The target was the crossover junction endodeoxyribonuclease RusA from Enterobacterales.

Target sequence: MIVELPFPPSVNTYWLRLKTHICLSPEARAFKGEAVNIIKSAQEKQGIKKFDGDVTVKISLYLPDKRQRDVDNYSKGVLDALTNAEVWNDDSQVRQLDVKKIDNNGGRKGGKCVVEIEELERNNHV

Starting binder sequence: QHYNFPKKELLRDVRFFDAWYLKYFPGNEEMKEIRKEFRELAKEIEADTTPREELVERFVDILERAEELEQELENQ

This is the structural model for those sequences.
């Protein structure tokens, strides 16, 4: 499965903290709402219902600007959106997560991310 | 930790949730009532006549009820 999503939120701004209440921040909610719709549309077009087995996930982050960004800050929103779209039963099915940053020279406004999900081949040779 | 919510940020966030619940739960009558509370809260924030802490507590109350309803609707 392959899908193009908006640039995901940073884990550092993922939560809104209101006194004793914690919920998804406006940024994270906006991303999740849009991402889930895109993922569900991609599932239908690609004929993919759900991954029942272990998977590998590759996330390519096409950076929106030249600010310094930690590569490991951008996975949570993507994995949560995939879970909410019912791409799998639980994100514990992800055996390998590869994340990379790609310089975009500001060519795409707001950046993007490309997510590739492949079913992990069962090793019948063992 | 203590929160500090400047008027502009609080108003932006309240208005965001009003629009968000309209977009994802259009036509739901129970959610329309919750959204009405968000809009009433936004007006009170703009009027700037109520202590900020009280407005944040009200925001939390509305959000908790909206999230409970959201979970109920997603489970149907």
């Amino acid at each position: 499965m392959i899908v193009e999503l908006p640039f995901p939120p940073s884990v550092n701004t993922y939560w809104l903290r209101l006194k004793t209440h914690i919920c998804l921040s406006p940024e994270a909610r906006a991303f999740k709402g849009e991402a889930v719709n895109i993922i569900k549309s991609a599932q239908e077009k690609q004929g993919i219902k759900k991954f029942d087995g272990d998977v590998t996930v590759k996330i390519s982050l096409y950076l929106p600007d030249k600010r310094q960004r930690d590569v490991d800050n951008y996975s949570k929103g993507v994995l949560d959106a995939l879970t909410n779209a019912e791409v799998w039963n639980d994100d514990s099915q992800v055996r390998q997560l590869d994340v990379k940053k790609i310089d975009n020279n500001g060519g795409r406004k707001g950046g993007k991310c490309v997510v590739e999900i492949e079913e992990l081949e069962r090793n019948n040779h063992v | 930790q203590h929160y500090n919510f400047p008027k502009k940020e609080l108003l932006r966030d309240v208005r965001f949730f009003d629009a968000w619940y309209l977009k994802y739960f259009p036509g739901n009558e129970e959610m329309k009532e919750i959204r009405k509370e968000f809009r009433e809260l936004a007006k009170e924030i703009e009027a700037d006549t109520t202590p900020r802490e009280e407005l944040v507590e009200r925001f939390v109350d509305i959000l908790e009820r909206a999230e409970e309803l959201e979970q109920e609707l997603e489970n149907q």

All structures and effects described here were predicted by computation, and none was measured in the laboratory.

The first variant changed Y to F at position 3, in the binder's N-terminal loop, and left predicted affinity essentially unchanged. The tyrosine had rested against target K19, whereas the phenylalanine, which lacks its hydroxyl, made no lasting contact. That interaction apparently counted for little in the starting design, which remained the running best.

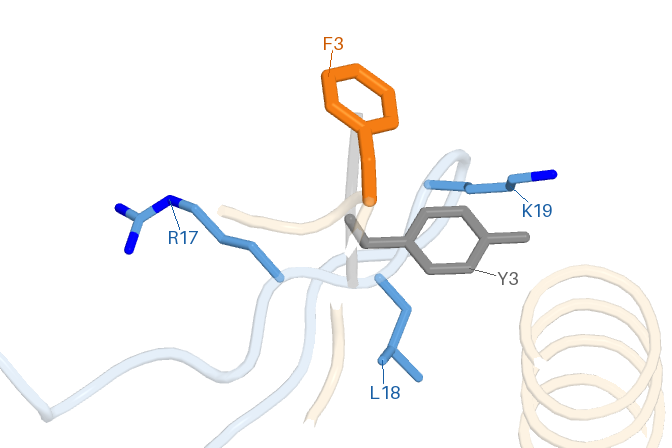
Y to F at binder position 3, with the old side chain in gray, the new one in orange and target R17, L18 and K19 in blue. Dashes in these pictures mark polar contacts in a single prediction; the text follows the consensus of the predictions, so the two can differ.

Mutating D to M at position 13, in helix 1, produced a large predicted gain. The aspartate had only grazed target L16 and P26, but methionine settled against both, as suits a flexible nonpolar side chain. The binder also shifted: its Q1 met target R17, and its Y3 lay against target L16 and hydrogen-bonded to the R17 backbone. In exchange, binder E53 lost its salt bridge to target K19, and binder F59 and V60 left target L18 and H21, respectively. The gain may have come from the new pose as well as the local packing. This variant became the running best.

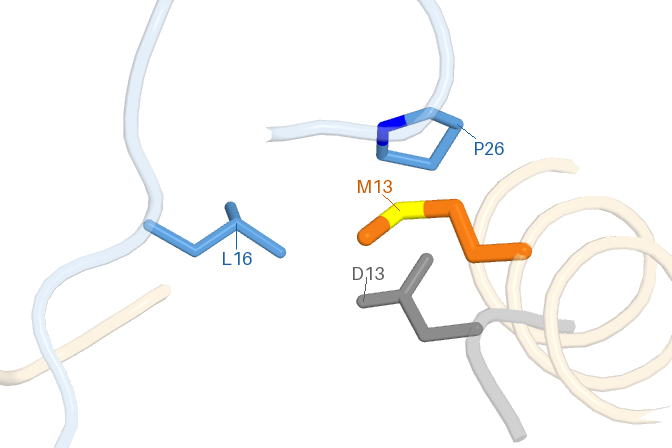
D to M at binder position 13, with target L16 and P26.

Predicted affinity fell sharply with L to P at position 63, in helix 3. The leucine had nestled against target L18 and C23, and the variant could not be placed reliably on the target. Proline probably both removed that hydrophobic contact and disturbed the helix, since it cannot donate a backbone hydrogen bond.

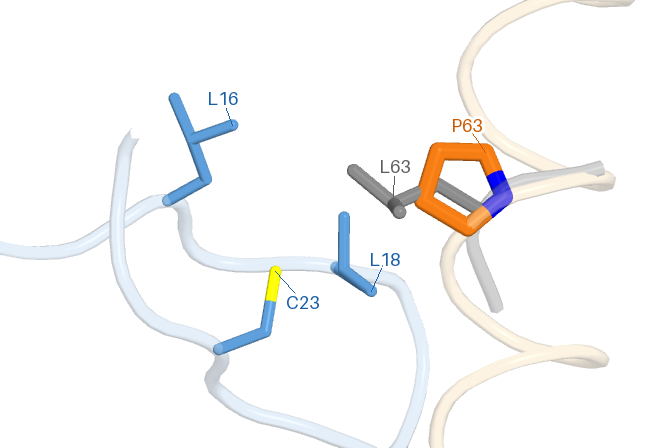
L to P at binder position 63, laid onto the earlier pose, with target L16, L18 and C23.

The mutation E to D at position 9, in helix 1, gave a large predicted loss. The glutamate had no persistent contact with the target, yet shortening it left the binding mode uncertain. The contacts did not explain this, although aspartate's lower helix propensity may have contributed.

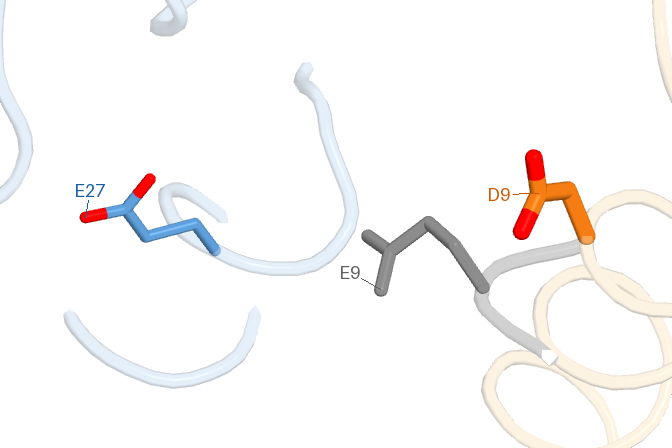
E to D at binder position 9, with target E27.

For E to Y at position 64, in helix 3, the predicted effect was strongly negative. The glutamate had lain along the target loop from L18 to H21, hydrogen-bonding to the backbone of K19, T20 and H21 and to the side chains of T20 and H21. With tyrosine, no dependable complex emerged. A bulky ring with a single hydroxyl was presumably unable to reproduce the network around the carboxylate.

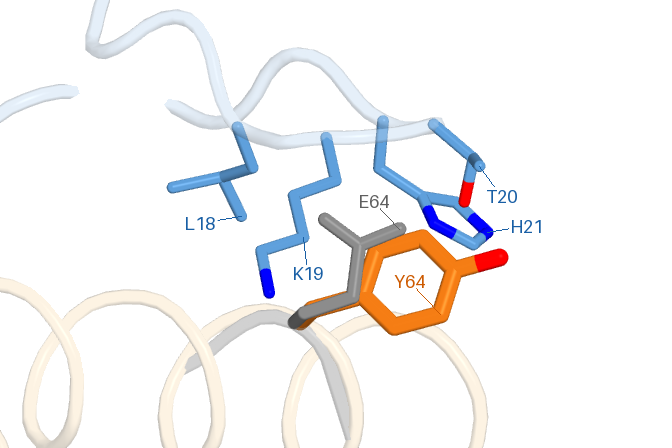
E to Y at binder position 64, laid onto the earlier pose, with target L18, K19, T20 and H21.

Changing F to N at position 16, in helix 1, caused a steep fall in predicted affinity. The phenyl ring had covered target P26 and R29, and the asparagine variant had no well-defined placement. A small polar amide was likely a poor partner for the proline ring and the aliphatic stretch of the arginine.

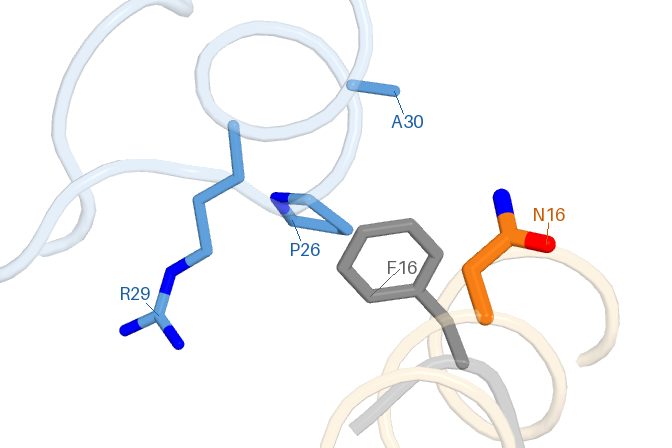
F to N at binder position 16, with target P26, R29 and A30.

The variant with Y to M at position 3 showed a large predicted loss. In the running best, this tyrosine leaned on target L16 and hydrogen-bonded to the backbone of target R17; with methionine, the binder's position became unclear. Losing both ring and hydroxyl may have released the loop. The earlier, neutral phenylalanine mutation had kept the ring and had been made before these contacts formed.

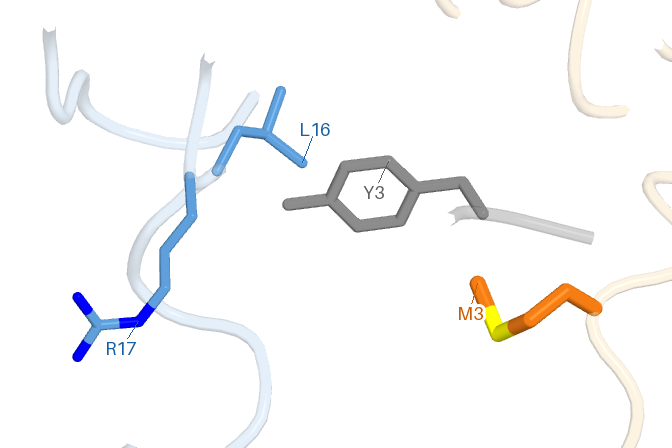
Y to M at binder position 3, laid onto the earlier pose, with target L16 and R17.

With Q to R at position 71, in helix 3, predicted affinity dropped substantially. The glutamine had only brushed target H21, and the arginine found no stable partner. The binder moved, bringing its F5 and F59 onto target L18 and its Y24 onto target G33, while its Q1 and Y3 gave up their hold on the target strand at L16 and R17. The loss may therefore have reflected the rearrangement more than any local interaction.

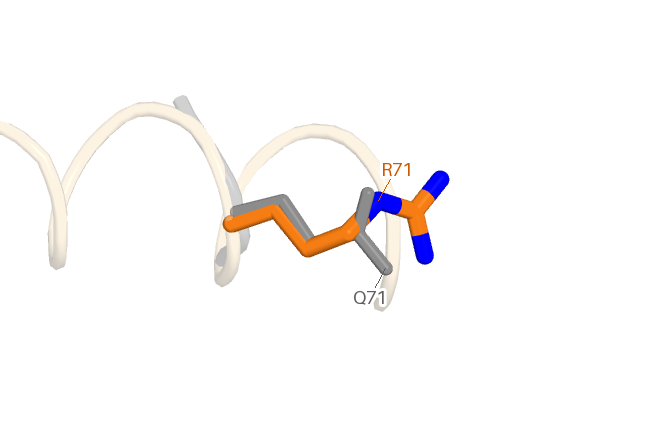
Q to R at binder position 71, with the old binder laid onto the new pose and no target residue close enough to draw.

The charge reversal E to K at position 33, in helix 2, had a strongly negative predicted effect. Neither side chain engaged the target steadily, but binder Q1 lost contact with target R17, and binder E67 no longer lay against target H21. An indirect effect of charge was possible, though the contacts gave no clear cause.

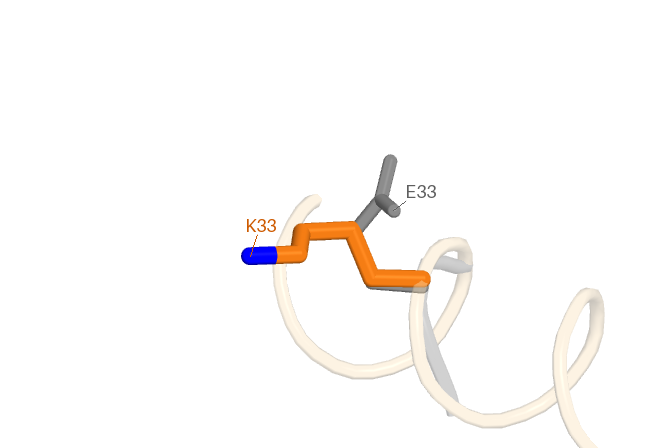
E to K at binder position 33, with the old binder laid onto the new pose and no target residue close enough to draw.

Mutating F to L at position 16 led to a large predicted loss. Where phenylalanine had sat against target P26 and R29, leucine yielded no trustworthy bound arrangement. Together with the asparagine result, this suggested that hydrophobicity alone was insufficient and that the site favored a broad, flat ring.

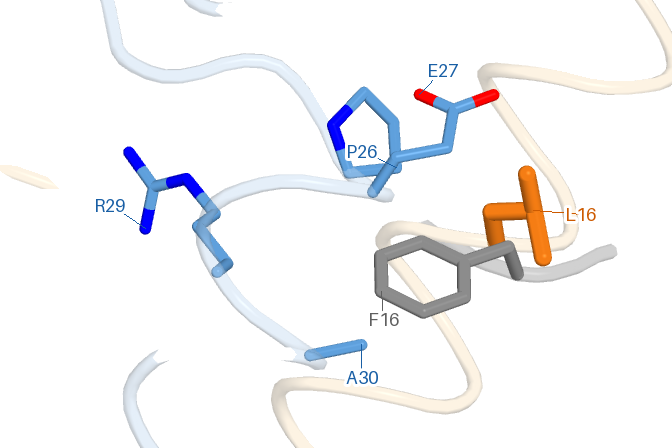
F to L at binder position 16, with target P26, E27, R29 and A30.

After the mutation Y to D at position 21, in helix 1, predicted affinity fell far below that of the running best. The tyrosine had made only glancing contact with target R29, which hardly explained why the variant lacked a settled pose. Replacing a large aromatic residue with aspartate may have destabilized the binder's own fold.

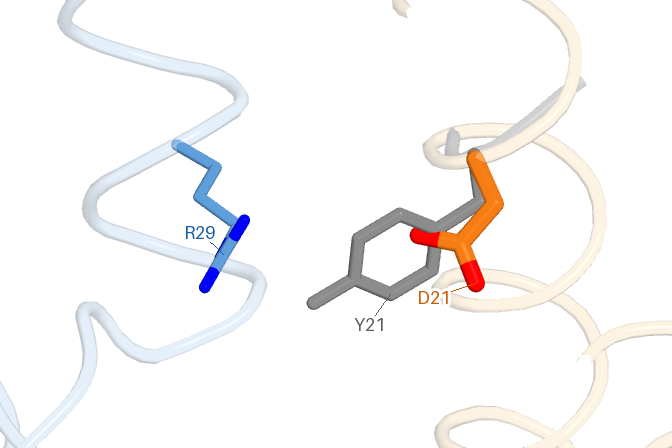
Y to D at binder position 21, laid onto the earlier pose, with target R29.

Changing M to W at position 13 brought a large predicted loss. Methionine had fitted against target L16 and P26, whereas the tryptophan variant could not be positioned with any certainty. The rigid indole was plausibly too bulky for a space that accommodated a slender chain.

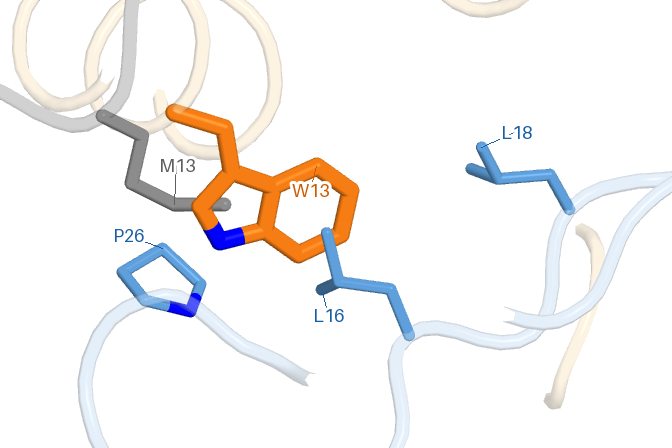
M to W at binder position 13, with target L16, L18 and P26.

For E to L at position 64, the predicted effect was severely negative. Leucine's side chain could offer none of the glutamate's hydrogen bonds to target K19, T20 and H21, and the modelled complex was unreliable. As with tyrosine, the result pointed to a need for polar bonding at this loop.

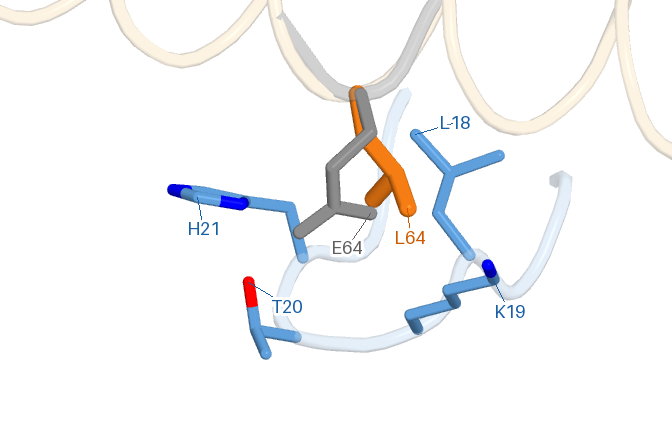
E to L at binder position 64, laid onto the earlier pose, with target L18, K19, T20 and H21.

With V to S at position 56, in helix 3, predicted affinity rose. Neither residue was in sustained contact with the target, so the benefit was probably indirect. Binder Y3 moved from target L16 to K19 and gained a hydrogen bond to the backbone of target L18, while binder F59 came against target L16. Target H21 lost its side-chain hydrogen bond with binder E64 and its contact with binder E68. The variant, carrying M13 and S56, became the running best.

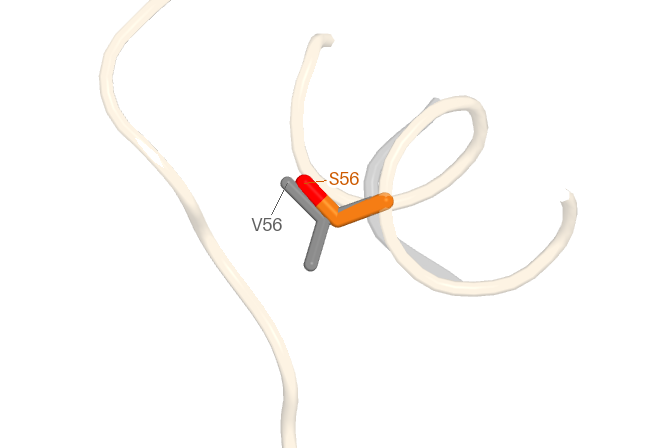
V to S at binder position 56, with no target residue close enough to draw.

The mutation W to Y at position 20, in helix 1, had a roughly neutral predicted effect. Both rings lay against target R29, suggesting that either aromatic face could serve the arginine. The running best kept its tryptophan.

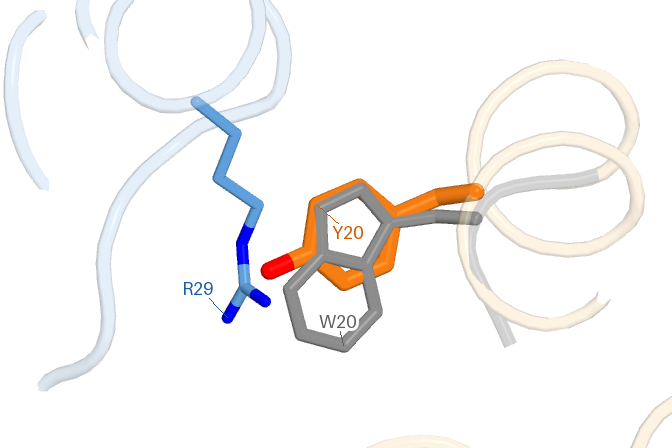
W to Y at binder position 20, with target R29.

Changing E to V at position 67, in helix 3, yielded a predicted gain. Valine retained the contacts with target H21 and C23 but gave up the salt bridge to target R29. Elsewhere, binder E64 gained hydrogen bonds to the backbone and side chain of target H21, binder Y3 came against target L18, and binder F59 left target L16. A compact nonpolar residue may have seated the helix better against the target loop, outweighing the lost charge pair. V67 joined M13 and S56 in the running best.

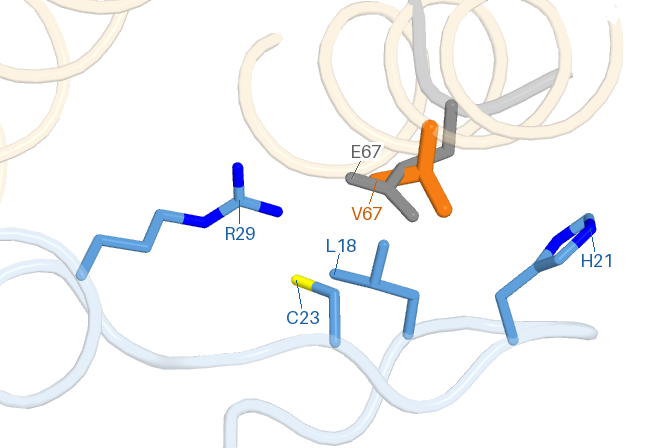
E to V at binder position 67, with target L18, H21, C23 and R29.

The reversion M to D at position 13 left predicted affinity about level. Aspartate kept the contact with target P26 but not L16, and binder R12 lost its salt bridge to target E27. Methionine's large earlier advantage thus seemed to depend on context, perhaps because the design with S56 and V67 held its pose without it. Methionine was retained.

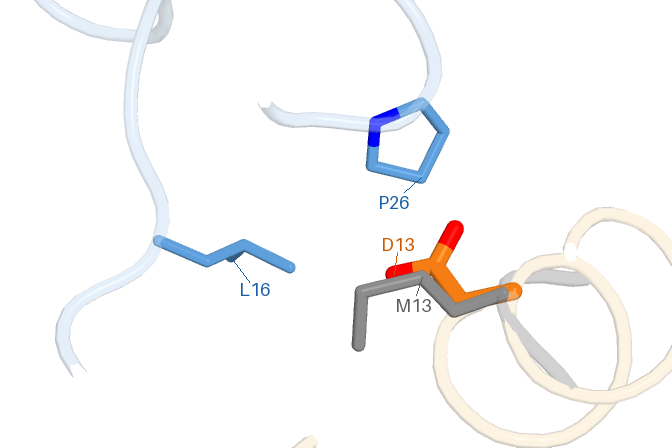
M to D at binder position 13, with target L16 and P26.

For W to E at position 20, the predicted effect was negative. Glutamate formed a salt bridge with target R29 in place of the tryptophan's packing. Since tyrosine had been tolerated, an aromatic surface appeared to be worth more here than a complementary charge, which is costly to strip of water.

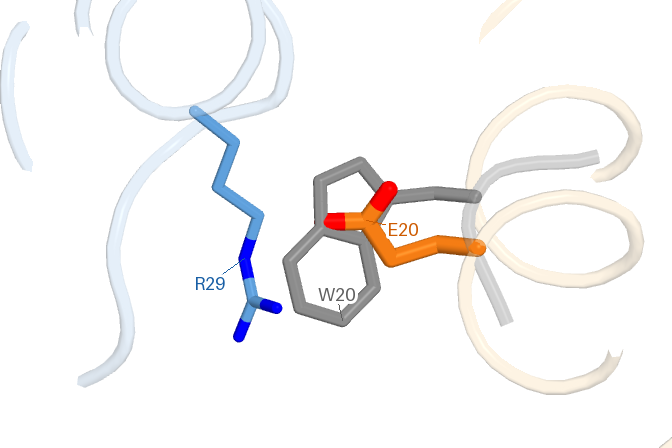
W to E at binder position 20, with target R29.

Mutating F to N at position 17, in helix 1, resulted in a large predicted loss. Phenylalanine had spanned target L16, P26 and R29, whereas asparagine only hydrogen-bonded to R29, and binder Y3 no longer rested on target L18. The polar bond evidently did not make up for the lost nonpolar surface.

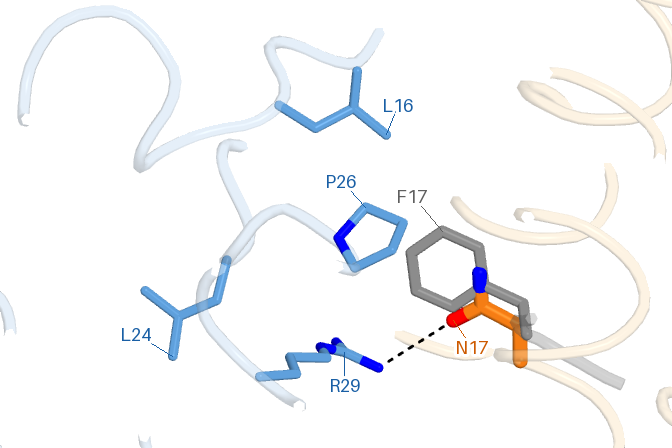
F to N at binder position 17, with target L16, L24, P26 and R29.

The best design overall combined D to M at position 13, V to S at position 56 and E to V at position 67. It showed a large predicted gain over the start, and its interface was modelled with confidence.

Final binder sequence: QHYNFPKKELLRMVRFFDAWYLKYFPGNEEMKEIRKEFRELAKEIEADTTPREELSERFVDILERAVELEQELENQ

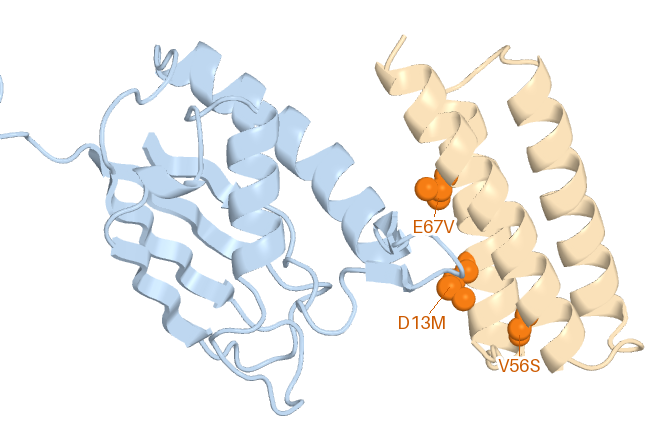
The final complex, with the target in pale blue, the binder in pale orange and the side chains that differ from the start as orange spheres.

Taken together, the predictions favored a binder that covered target L16, P26, R29 and A30 with aromatic side chains from helix 1: phenylalanine at positions 16 and 17, and tryptophan or tyrosine at 20. Methionine at 13 suited the same patch, although its advantage over aspartate faded in the later background. On helix 3, they favored glutamate at 64 to hydrogen-bond with the target loop from K19 to H21, leucine at 63 against target L18, valine at 67 against target H21 and C23, and serine at 56, which seemed to act indirectly. Binder Y3 added hydrogen bonds to the target backbone at R17 and L18. Salt bridges from binder R12 to target E27, binder E57 and D61 to target K19, and binder E70 to target R29 were also modelled, but those binder positions were not varied.

The predictions disfavored replacing the helix 1 aromatics with smaller nonaromatic residues, even when a hydrogen bond or salt bridge resulted. They also argued against tryptophan at 13, proline at 63, tyrosine or leucine at 64 and methionine at 3. Binder positions with little or no target contact were not necessarily free to change, as the mutations at 9, 21, 33 and 71 each brought a large predicted loss.